The binder covers a patch of the bacterial divalent-cation tolerance protein CutA where a helix ends and runs into a loop, beside strands that carry aromatic and acidic side chains. The binder is a 125-residue nanobody, and both chains are numbered sequentially, not by an antibody scheme. All structures and binding effects described here are computed rather than measured.

Target sequence: MTPVIVLVTASSLDEARAIAQGVLEAKLAACANIVPGLESHYWWQGKLETAAEFLLLIKSSREQFDALSILVKQLHSYECPEIVALAPEAVEASYLKWWRDEVTSGS

Starting nanobody: DVQLVESGGGLVNPGGSLRLSCAASGRTISDYAVGWFRQAPGKEREFVVAIKRAGTIKDAVSLEGRFTISRDNAKNTVYLQINSLRPEDTAVYYCASNDSYRHFRVDVAEHYDYWGQGTLVTVSS

Modelled complex:
């Protein structure tokens, strides 16, 4: 099991909560942090737009990324939600053990 | 020009089922998201269900899965299957489609660019 932190942005706190609950209930994540106060700047149809969003930090695995992405897309209202996996350089050993146990404990 | 035409509305008994159609012209409907919304008299327009371009479906949790969307690419048509009809489902039902995909929220009516004229569903009491 290779740990990854998956970044997902959401349009509201309620949506972020629904995504967090869904991925945890499916055993696709050990933890989901919700960070408010995100301000997103992006180009859309040649126009620079801004949006207030919420950032999810989802502790998951490389092996489960595809399943996680499918579930996040089902729960998300965005047509094309941001779902990006980052590999941690290091994880403290006792936390990593807990992380691995939670992500793989579906049986 | 892009046009969406809803059909299939009518008077139905409680507990019954109804299938609404949204026929599209001026675009290949499978290349875009399509959403169904409804508006009861005196109420705000409410999100029902949407199918994203890639086929992923988002539905309104409050409607308890009674509303199912499907797409028939050969007919360039999207369907809304309504099951276990209740009097509170009485509303004008609209289909809508968009030109955009980044940060487009399929459950926000203001994000849709094209709208049909609606079809009335009445559930008898």
């Amino acid at each position: 099991m290779t740990p990854v932190i998956v970044l997902v942005t959401a349009s509201s706190l309620d949506e972020a909560r629904a995504i967090a609950q869904g991925v945890l209930e499916a055993k696709l994540a050990a933890c989901a942090n919700i960070v408010p106060g995100l301000e997103s700047h992006y180009w859309w149809q040649g126009k620079l737009e801004t949006a207030a969003e919420f950032l999810l930090l989802i502790k998951s695995s490389r092996e489960q990324f595809d399943a996680l992405s499918i579930l996040v897309k089902q729960l998300h209202s965005y047509e094309c939600p941001e779902i990006v996996a980052l590999a941690p350089e290091a994880v403290e050993a006792s936390y990593l053990k807990w992380w691995r146990d939670e992500v793989t404990s579906g049986s | 020009d892009v046009q969406l035409v809803e059909s299939g509305g009518g008077l139905v008994n409680p507990g019954g089922s109804l299938r609404l159609s949204c026929a599209a012209s001026g675009r290949t409907i499978s290349d875009y998201a399509v959403g169904w919304f409804r508006q009861a008299p005196g109420k705000e327009r409410e999100f029902v269900v949407a199918i994203k371009r890639a086929g992923t479906i988002k539905d309104a949790v409050s409607l308890e899965g009674r509303f199912t969307i499907s797409r028939d690419n050969a007919k360039n048509t999207v369907y809304l299957q309504i099951n276990s009809l209740r009097p509170e489902d009485t509303a004008v039902y609209y289909c809508a489609s968009n030109d955009s995909y980044r940060h487009f929220r399929v459950d926000v009516a203001e994000h849709y660019d094209y709208w049909g004229q609606g079809t009335l569903v009445t559930v008898s009491s």

In CDR2 of the starting nanobody, Lys52 hydrogen-bonds to the backbone of target Lys73, His76 and Tyr78, with Arg53, Thr56 and Lys58 making contacts nearby. In CDR3, residues 100 to 102 rest against target Trp44, and His103 against target Tyr42 and Tyr78. Binder Phe104 and Val106 pair, backbone to backbone, with target Glu79 and Ser77, respectively. Each mutant is made from and compared with the incumbent, the best design so far.

Mutant 1, R53K, leaves predicted binding essentially unchanged. This CDR2 residue hydrogen-bonds to target Glu79 through its backbone, and lysine keeps both that bond and the positive charge, which probably explains the tolerance. The starting design remains the incumbent.

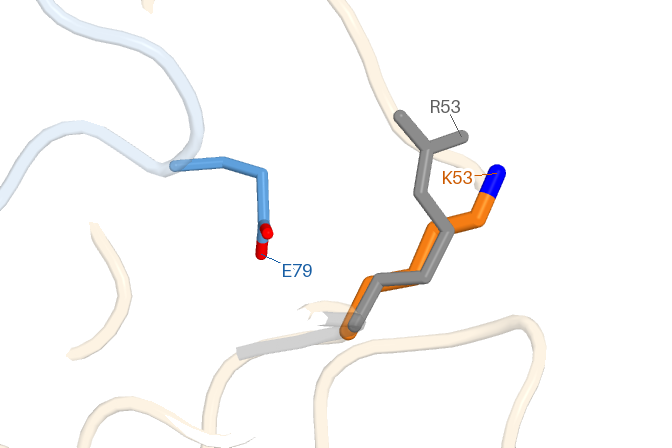
R53K beside target Glu79, with the old side chain in gray, the new one in orange and the target's residues in blue. These views use one predicted model apiece and draw its polar contacts as dashes; the text goes by what most predictions agree on, which may be fewer bonds.

Mutant 2 combines K58Y and Y101R, and predicted binding is improved. Binder Lys58 hydrogen-bonds to the backbone of target Leu75 and touches target His76 and Ser77; tyrosine gives up the bond and lies against that whole stretch, which may suit a broad ring. In CDR3, Arg101 keeps the old tyrosine's contact with target Trp44. Elsewhere, binder Ser100 gains contact with target Glu79, and binder Arg105 loses its hydrogen bond to target Ser11. Neither edit can be credited alone, and both are carried forward.

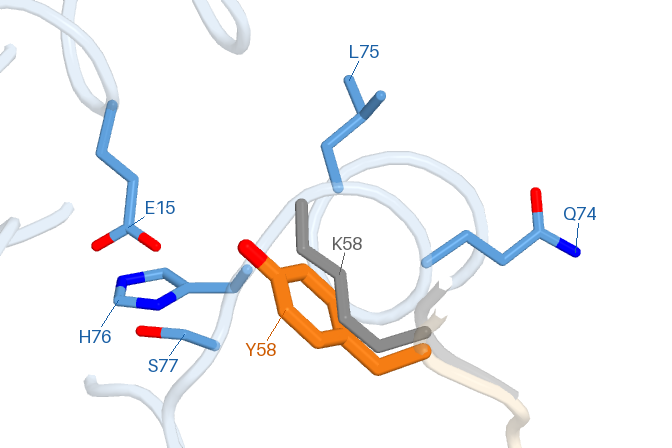
K58Y with target Glu15 and Gln74 through Ser77.

With I57H and H103E, mutant 3 has reduced predicted binding. In the incumbent, Ile57 only grazes target Gln74, whereas His103 sits against target Tyr42 and Tyr78. The mutant cannot be placed reliably, so its contacts are unknown. A carboxylate may be unwelcome beside those rings and target Glu53, but the two edits are not separated, and both are dropped.

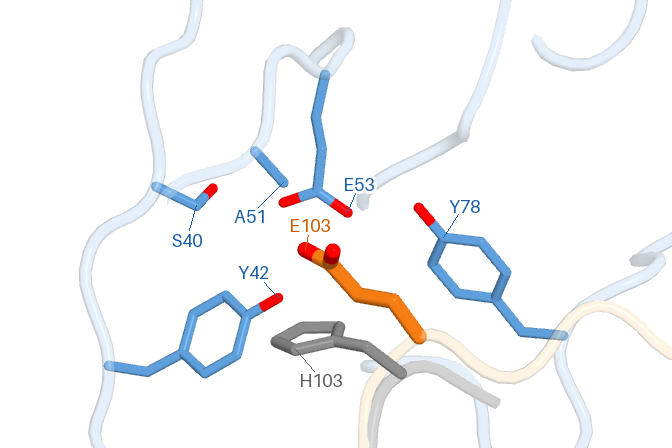
H103E among target Ser40, Tyr42, Ala51, Glu53 and Tyr78.

Mutant 4, Y58V, greatly reduces predicted binding. The incumbent's tyrosine spans target Leu75, His76 and Ser77, and with valine no dependable complex emerges. A short, branched side chain probably cannot reach across this surface as tyrosine or the original lysine does. Binder Tyr58 stays.

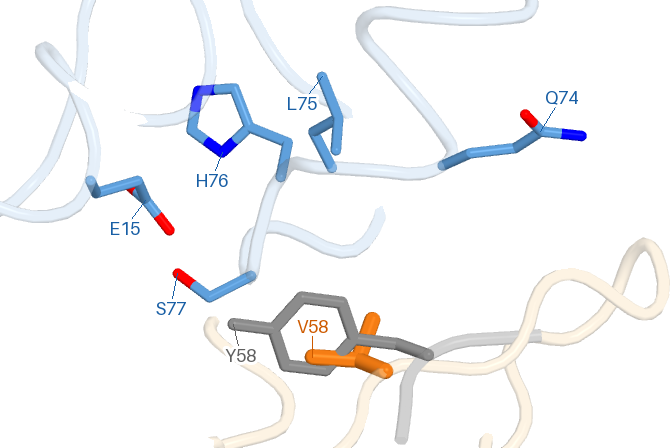
Y58V with target Glu15 and Gln74 through Ser77.

Mutant 5 carries D107T, and predicted binding is reduced. Aspartate and threonine alike only brush target Ser77 from this CDR3 position. Binder Ser100 loses its contact with target Glu79, but the contacts at the edited site do not explain the result. The edit is not kept.

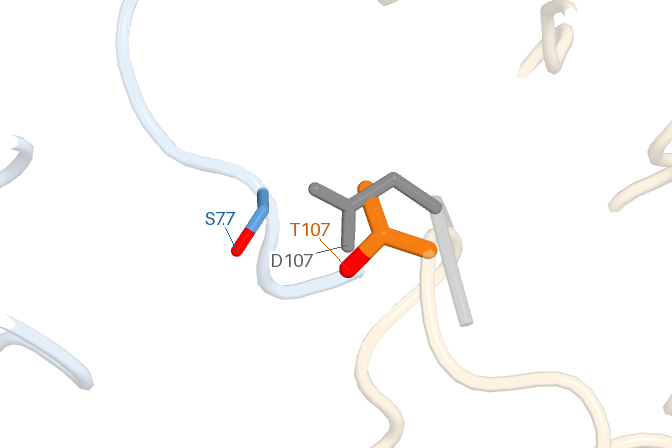
D107T beside target Ser77.

Mutant 6, A54D, improves predicted binding. The alanine in CDR2 has no consistent contact, whereas aspartate forms a salt bridge with target Lys73 near the end of the helix, the likeliest source of the gain. Other contacts shift too: binder Ala33 meets target Glu79, binder Arg102 meets target Tyr42, and binder His103 hydrogen-bonds to that tyrosine. Binder Ser100 and Arg105 lose their packing against target Glu79 and Ser11, respectively. This mutant becomes the incumbent.

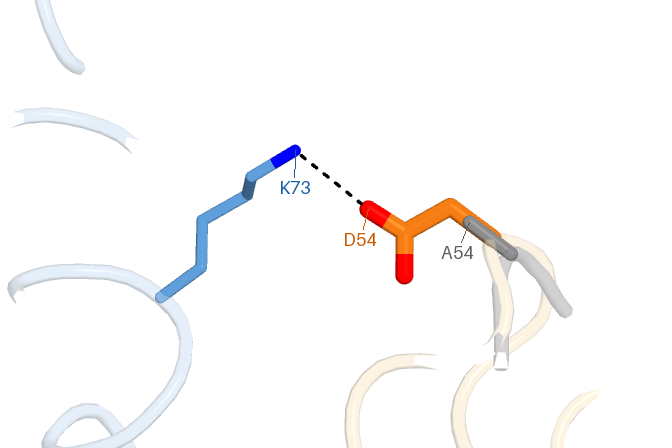
A54D beside target Lys73.

In mutant 7, T56L and Y58P together sharply reduce predicted binding. The incumbent's Thr56 rests on target Lys73 and Gln74, and its Tyr58 covers the adjoining stretch. No trustworthy arrangement is found for the mutant. Proline removes the ring and constrains the backbone, either of which could disturb CDR2, though the leucine may contribute. Neither edit is retained.

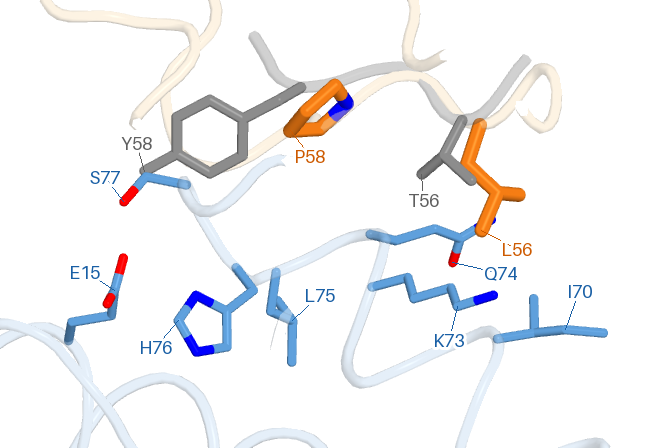
Y58P and T56L with target Glu15, Ile70 and Lys73 through Ser77.

Mutant 8 brings together T56Y, Y58E and R101N, and predicted binding is greatly reduced. The edits put a bulky ring where threonine meets the target helix, an acid where tyrosine meets target Leu75, and a shorter, neutral side chain where arginine meets target Trp44. The new contacts are uncertain, and any of these changes could be responsible. The incumbent stands.

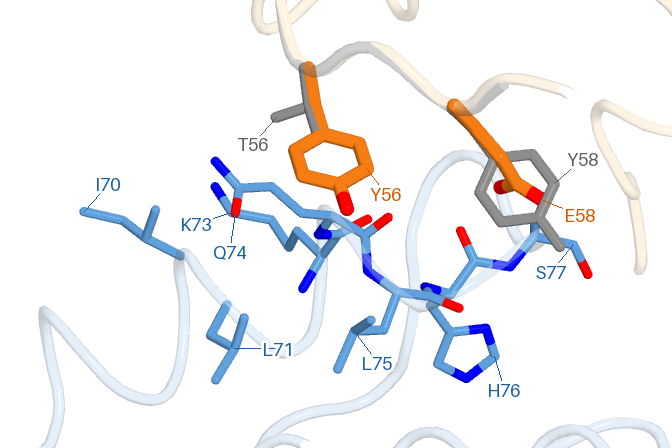
Y58E and T56Y, with the mutant laid onto the incumbent's pose, near target Ile70, Leu71 and Lys73 through Ser77.

K52T, T56Y and I57T give mutant 9 a large reduction in predicted binding. Binder Thr56 and, marginally, Ile57 touch the target helix in the incumbent, while binder Lys52 bonds to the backbone where that helix ends. Threonine has neither the reach nor the charge of lysine, a plausible cause, but the mutant's placement is unresolved and no edit is isolated. All are discarded.

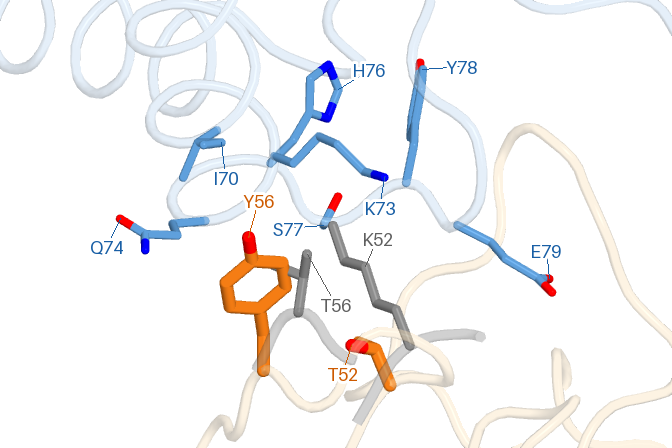
K52T and T56Y with target Ile70, Lys73, Gln74 and His76 through Glu79.

Mutant 10, Y58T, shows greatly reduced predicted binding. In place of the ring's contact along target Leu75, His76 and Ser77, threonine only skims target Gln74 and His76. Binder Ser100 also loses a hydrogen bond to target Glu79. As with valine, the side chain appears too short to cover this surface, and the tyrosine is retained.

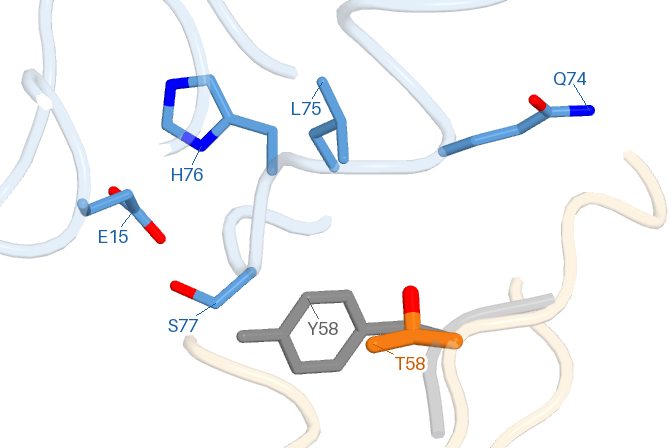
Y58T with target Glu15 and Gln74 through Ser77.

For mutant 11, K52D, predicted binding is strongly reduced. The lysine donates hydrogen bonds to the backbone of target Lys73, His76 and Tyr78 and lies against target Glu79. Aspartate cannot donate those bonds and would bring negative charge toward carbonyl oxygens and an acid, which probably explains why no reliable complex is modelled. Binder Lys52 stays.

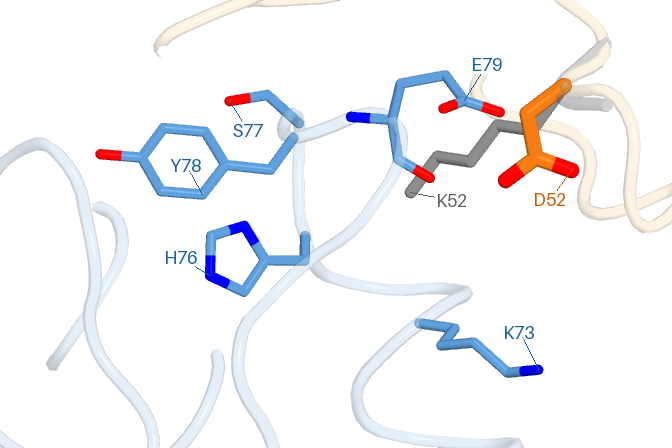
K52D, with the mutant laid onto the incumbent's pose, near target Lys73 and His76 through Glu79.

Mutant 12 carries Y58F, R101I and V106R, which greatly reduce predicted binding. The edits remove the hydroxyl from binder Tyr58, the binder's positive charge beside target Trp44, and the compact valine that bonds to the backbone of target Ser77 and touches target Glu79. Arginine might crowd that backbone pairing, but without a credible structure the cause remains open. The incumbent is kept.

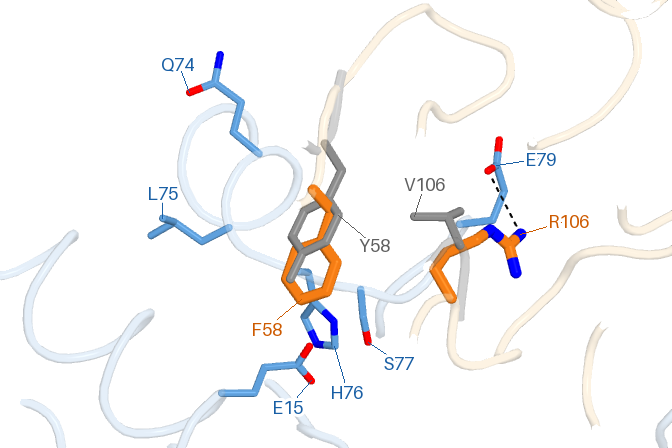
Y58F and V106R with target Glu15, Gln74 through Ser77, and Glu79.

V106G, in mutant 13, causes a large reduction in predicted binding. Glycine could in principle keep the backbone hydrogen bond to target Ser77, yet the mutant has no well-defined position on the target. The valine side chain may matter both for its contact with target Glu79 and for holding CDR3 in a shape that allows the pairing. It is retained.

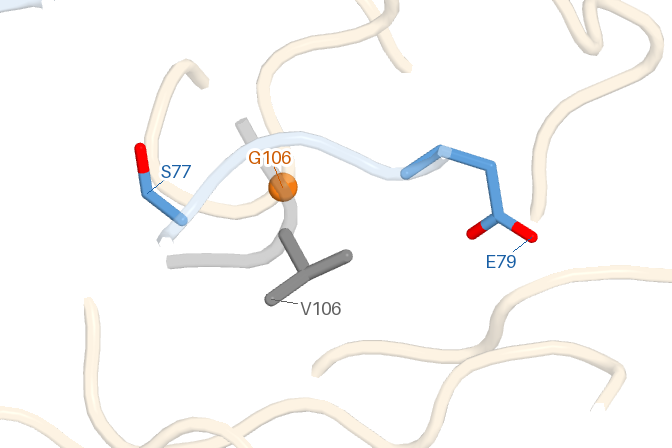
V106G beside target Ser77 and Glu79.

Mutant 14 combines R53D, Y58F and R102T, and predicted binding is greatly reduced. Binder Asp53 puts a negative charge close to target Glu79, where arginine has a backbone hydrogen bond and close packing. Binder Thr102 still touches target Tyr42 but lacks the arginine's hydrogen bond to target Thr9 and salt bridge with target Glu82. Among other shifts, binder Ser100 and His103 lose hydrogen bonds to target Glu79 and Tyr42, while binder Ala33 gains one to that glutamate. Binder Phe58 keeps the tyrosine's contacts, so the charge changes are the likelier cause, although none is isolated. No edit is carried forward.

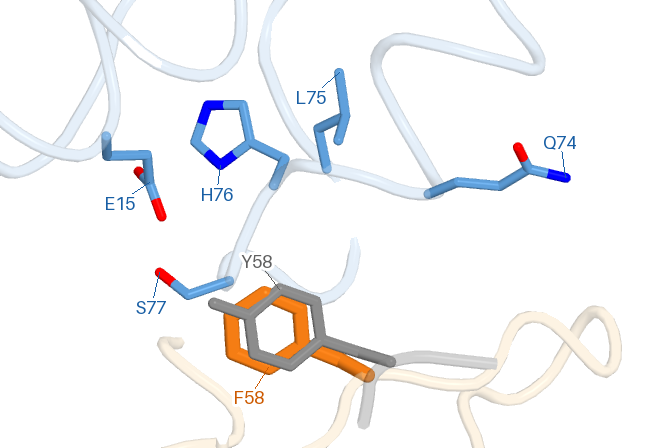
Y58F with target Glu15 and Gln74 through Ser77.

With K52R and S100L, mutant 15 has much reduced predicted binding. Binder Arg52 reproduces the lysine's bonds to the target backbone, but binder Thr56 loses contact with target Lys73 and Gln74. Binder Leu100 replaces a hydrogen bond to target Glu79 with simple packing. The larger arginine may displace CDR2, or leucine may suit the acid poorly; the contacts do not decide between these. Both edits are dropped.

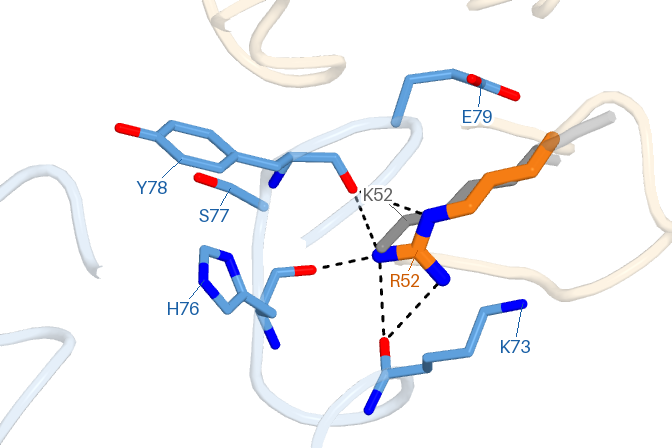
K52R with target Lys73 and His76 through Glu79.

Mutant 16 carries S100I, H103N and D113P, all in CDR3, and predicted binding is improved. Binder Ile100 gives up the serine's hydrogen bond to target Glu79 and lightly touches target Trp44. Binder Asn103 keeps the histidine's hydrogen bond to target Glu53 and its contact with target Tyr42 and Tyr78, but loses the bond to target Tyr42 and the packing against target Ala51 and Glu53. Binder position 113 has no lasting contact before or after. These changes do not explain the gain; proline might steady the loop, but it is not tested alone. All three edits pass into the new incumbent.

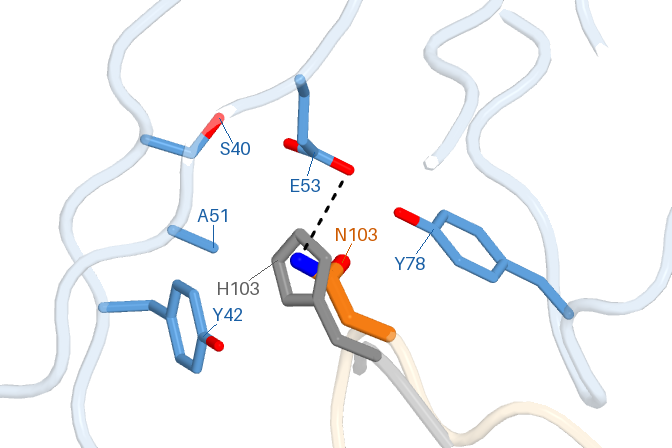
H103N among target Ser40, Tyr42, Ala51, Glu53 and Tyr78.

In mutant 17, T56R, Y58F and V106L greatly reduce predicted binding. Arginine would place a positive charge near target Lys73, where threonine rests, and leucine could alter the valine's fit against target Ser77 and Glu79. Phenylalanine keeps the ring at binder position 58 without its hydroxyl. The complex is too uncertain to distinguish these effects, and the incumbent stands.

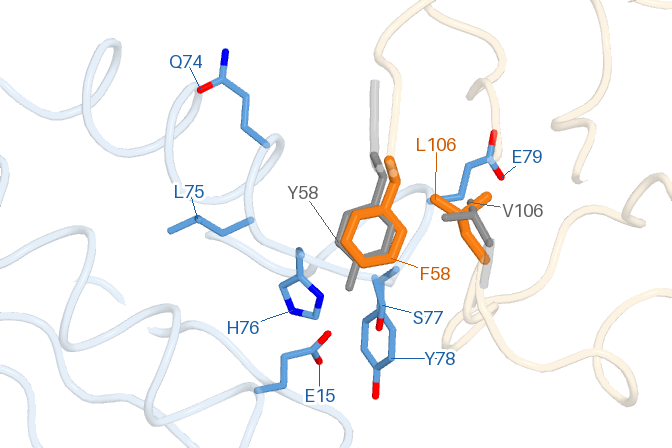
Y58F and V106L with target Glu15 and Gln74 through Glu79.

The best design overall is mutant 16, which differs from the start by A54D, K58Y, S100I, Y101R, H103N and D113P. Its predicted binding is greatly improved over the starting nanobody, and its interface is modelled with confidence.

Final nanobody: DVQLVESGGGLVNPGGSLRLSCAASGRTISDYAVGWFRQAPGKEREFVVAIKRDGTIYDAVSLEGRFTISRDNAKNTVYLQINSLRPEDTAVYYCASNDIRRNFRVDVAEHYPYWGQGTLVTVSS

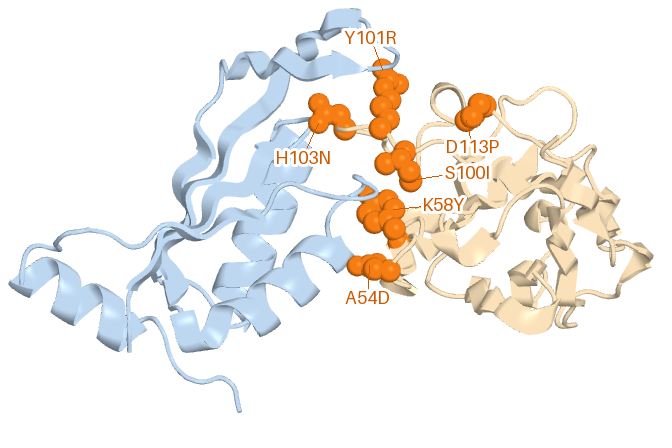
The whole final complex, with the target in pale blue, the binder in pale orange and the side chains that differ from the start as orange spheres.

The predictions favor a binder that holds the target's helix end and loop, Lys73 through Glu79, with both CDR2 and CDR3. In CDR2, they favor lysine at 52 to bond with the target backbone, arginine or lysine at 53 beside target Glu79, aspartate at 54 opposite target Lys73, and tyrosine at 58 across target Leu75 to Ser77. Binder Thr56 is also retained, although it is only ever replaced alongside other edits.

In CDR3, the favored design pairs the backbones of Phe104 and Val106 with the target loop, sets Arg105 against target Ser77 and Tyr78, and keeps Asp107 despite its slight contact. On the strands, binder Arg101 lies against target Trp44 and forms a salt bridge with target Glu49, while binder Arg102 lies against target Tyr42 and pairs with target Glu53 and Glu82. The neutral, polar binder Asn103 hydrogen-bonds to target Glu53. The separate contributions of binder positions 100 to 105 and 113 remain unresolved.

Single edits argue most clearly against aspartate at binder position 52, short branched side chains at 58 and glycine at 106, and less strongly against threonine at 107. Acids at 53 or 103, arginine at 52, phenylalanine at 58 and larger side chains at 56 or 106 occur only in combinations with reduced predicted binding, so the predictions count against them more tentatively.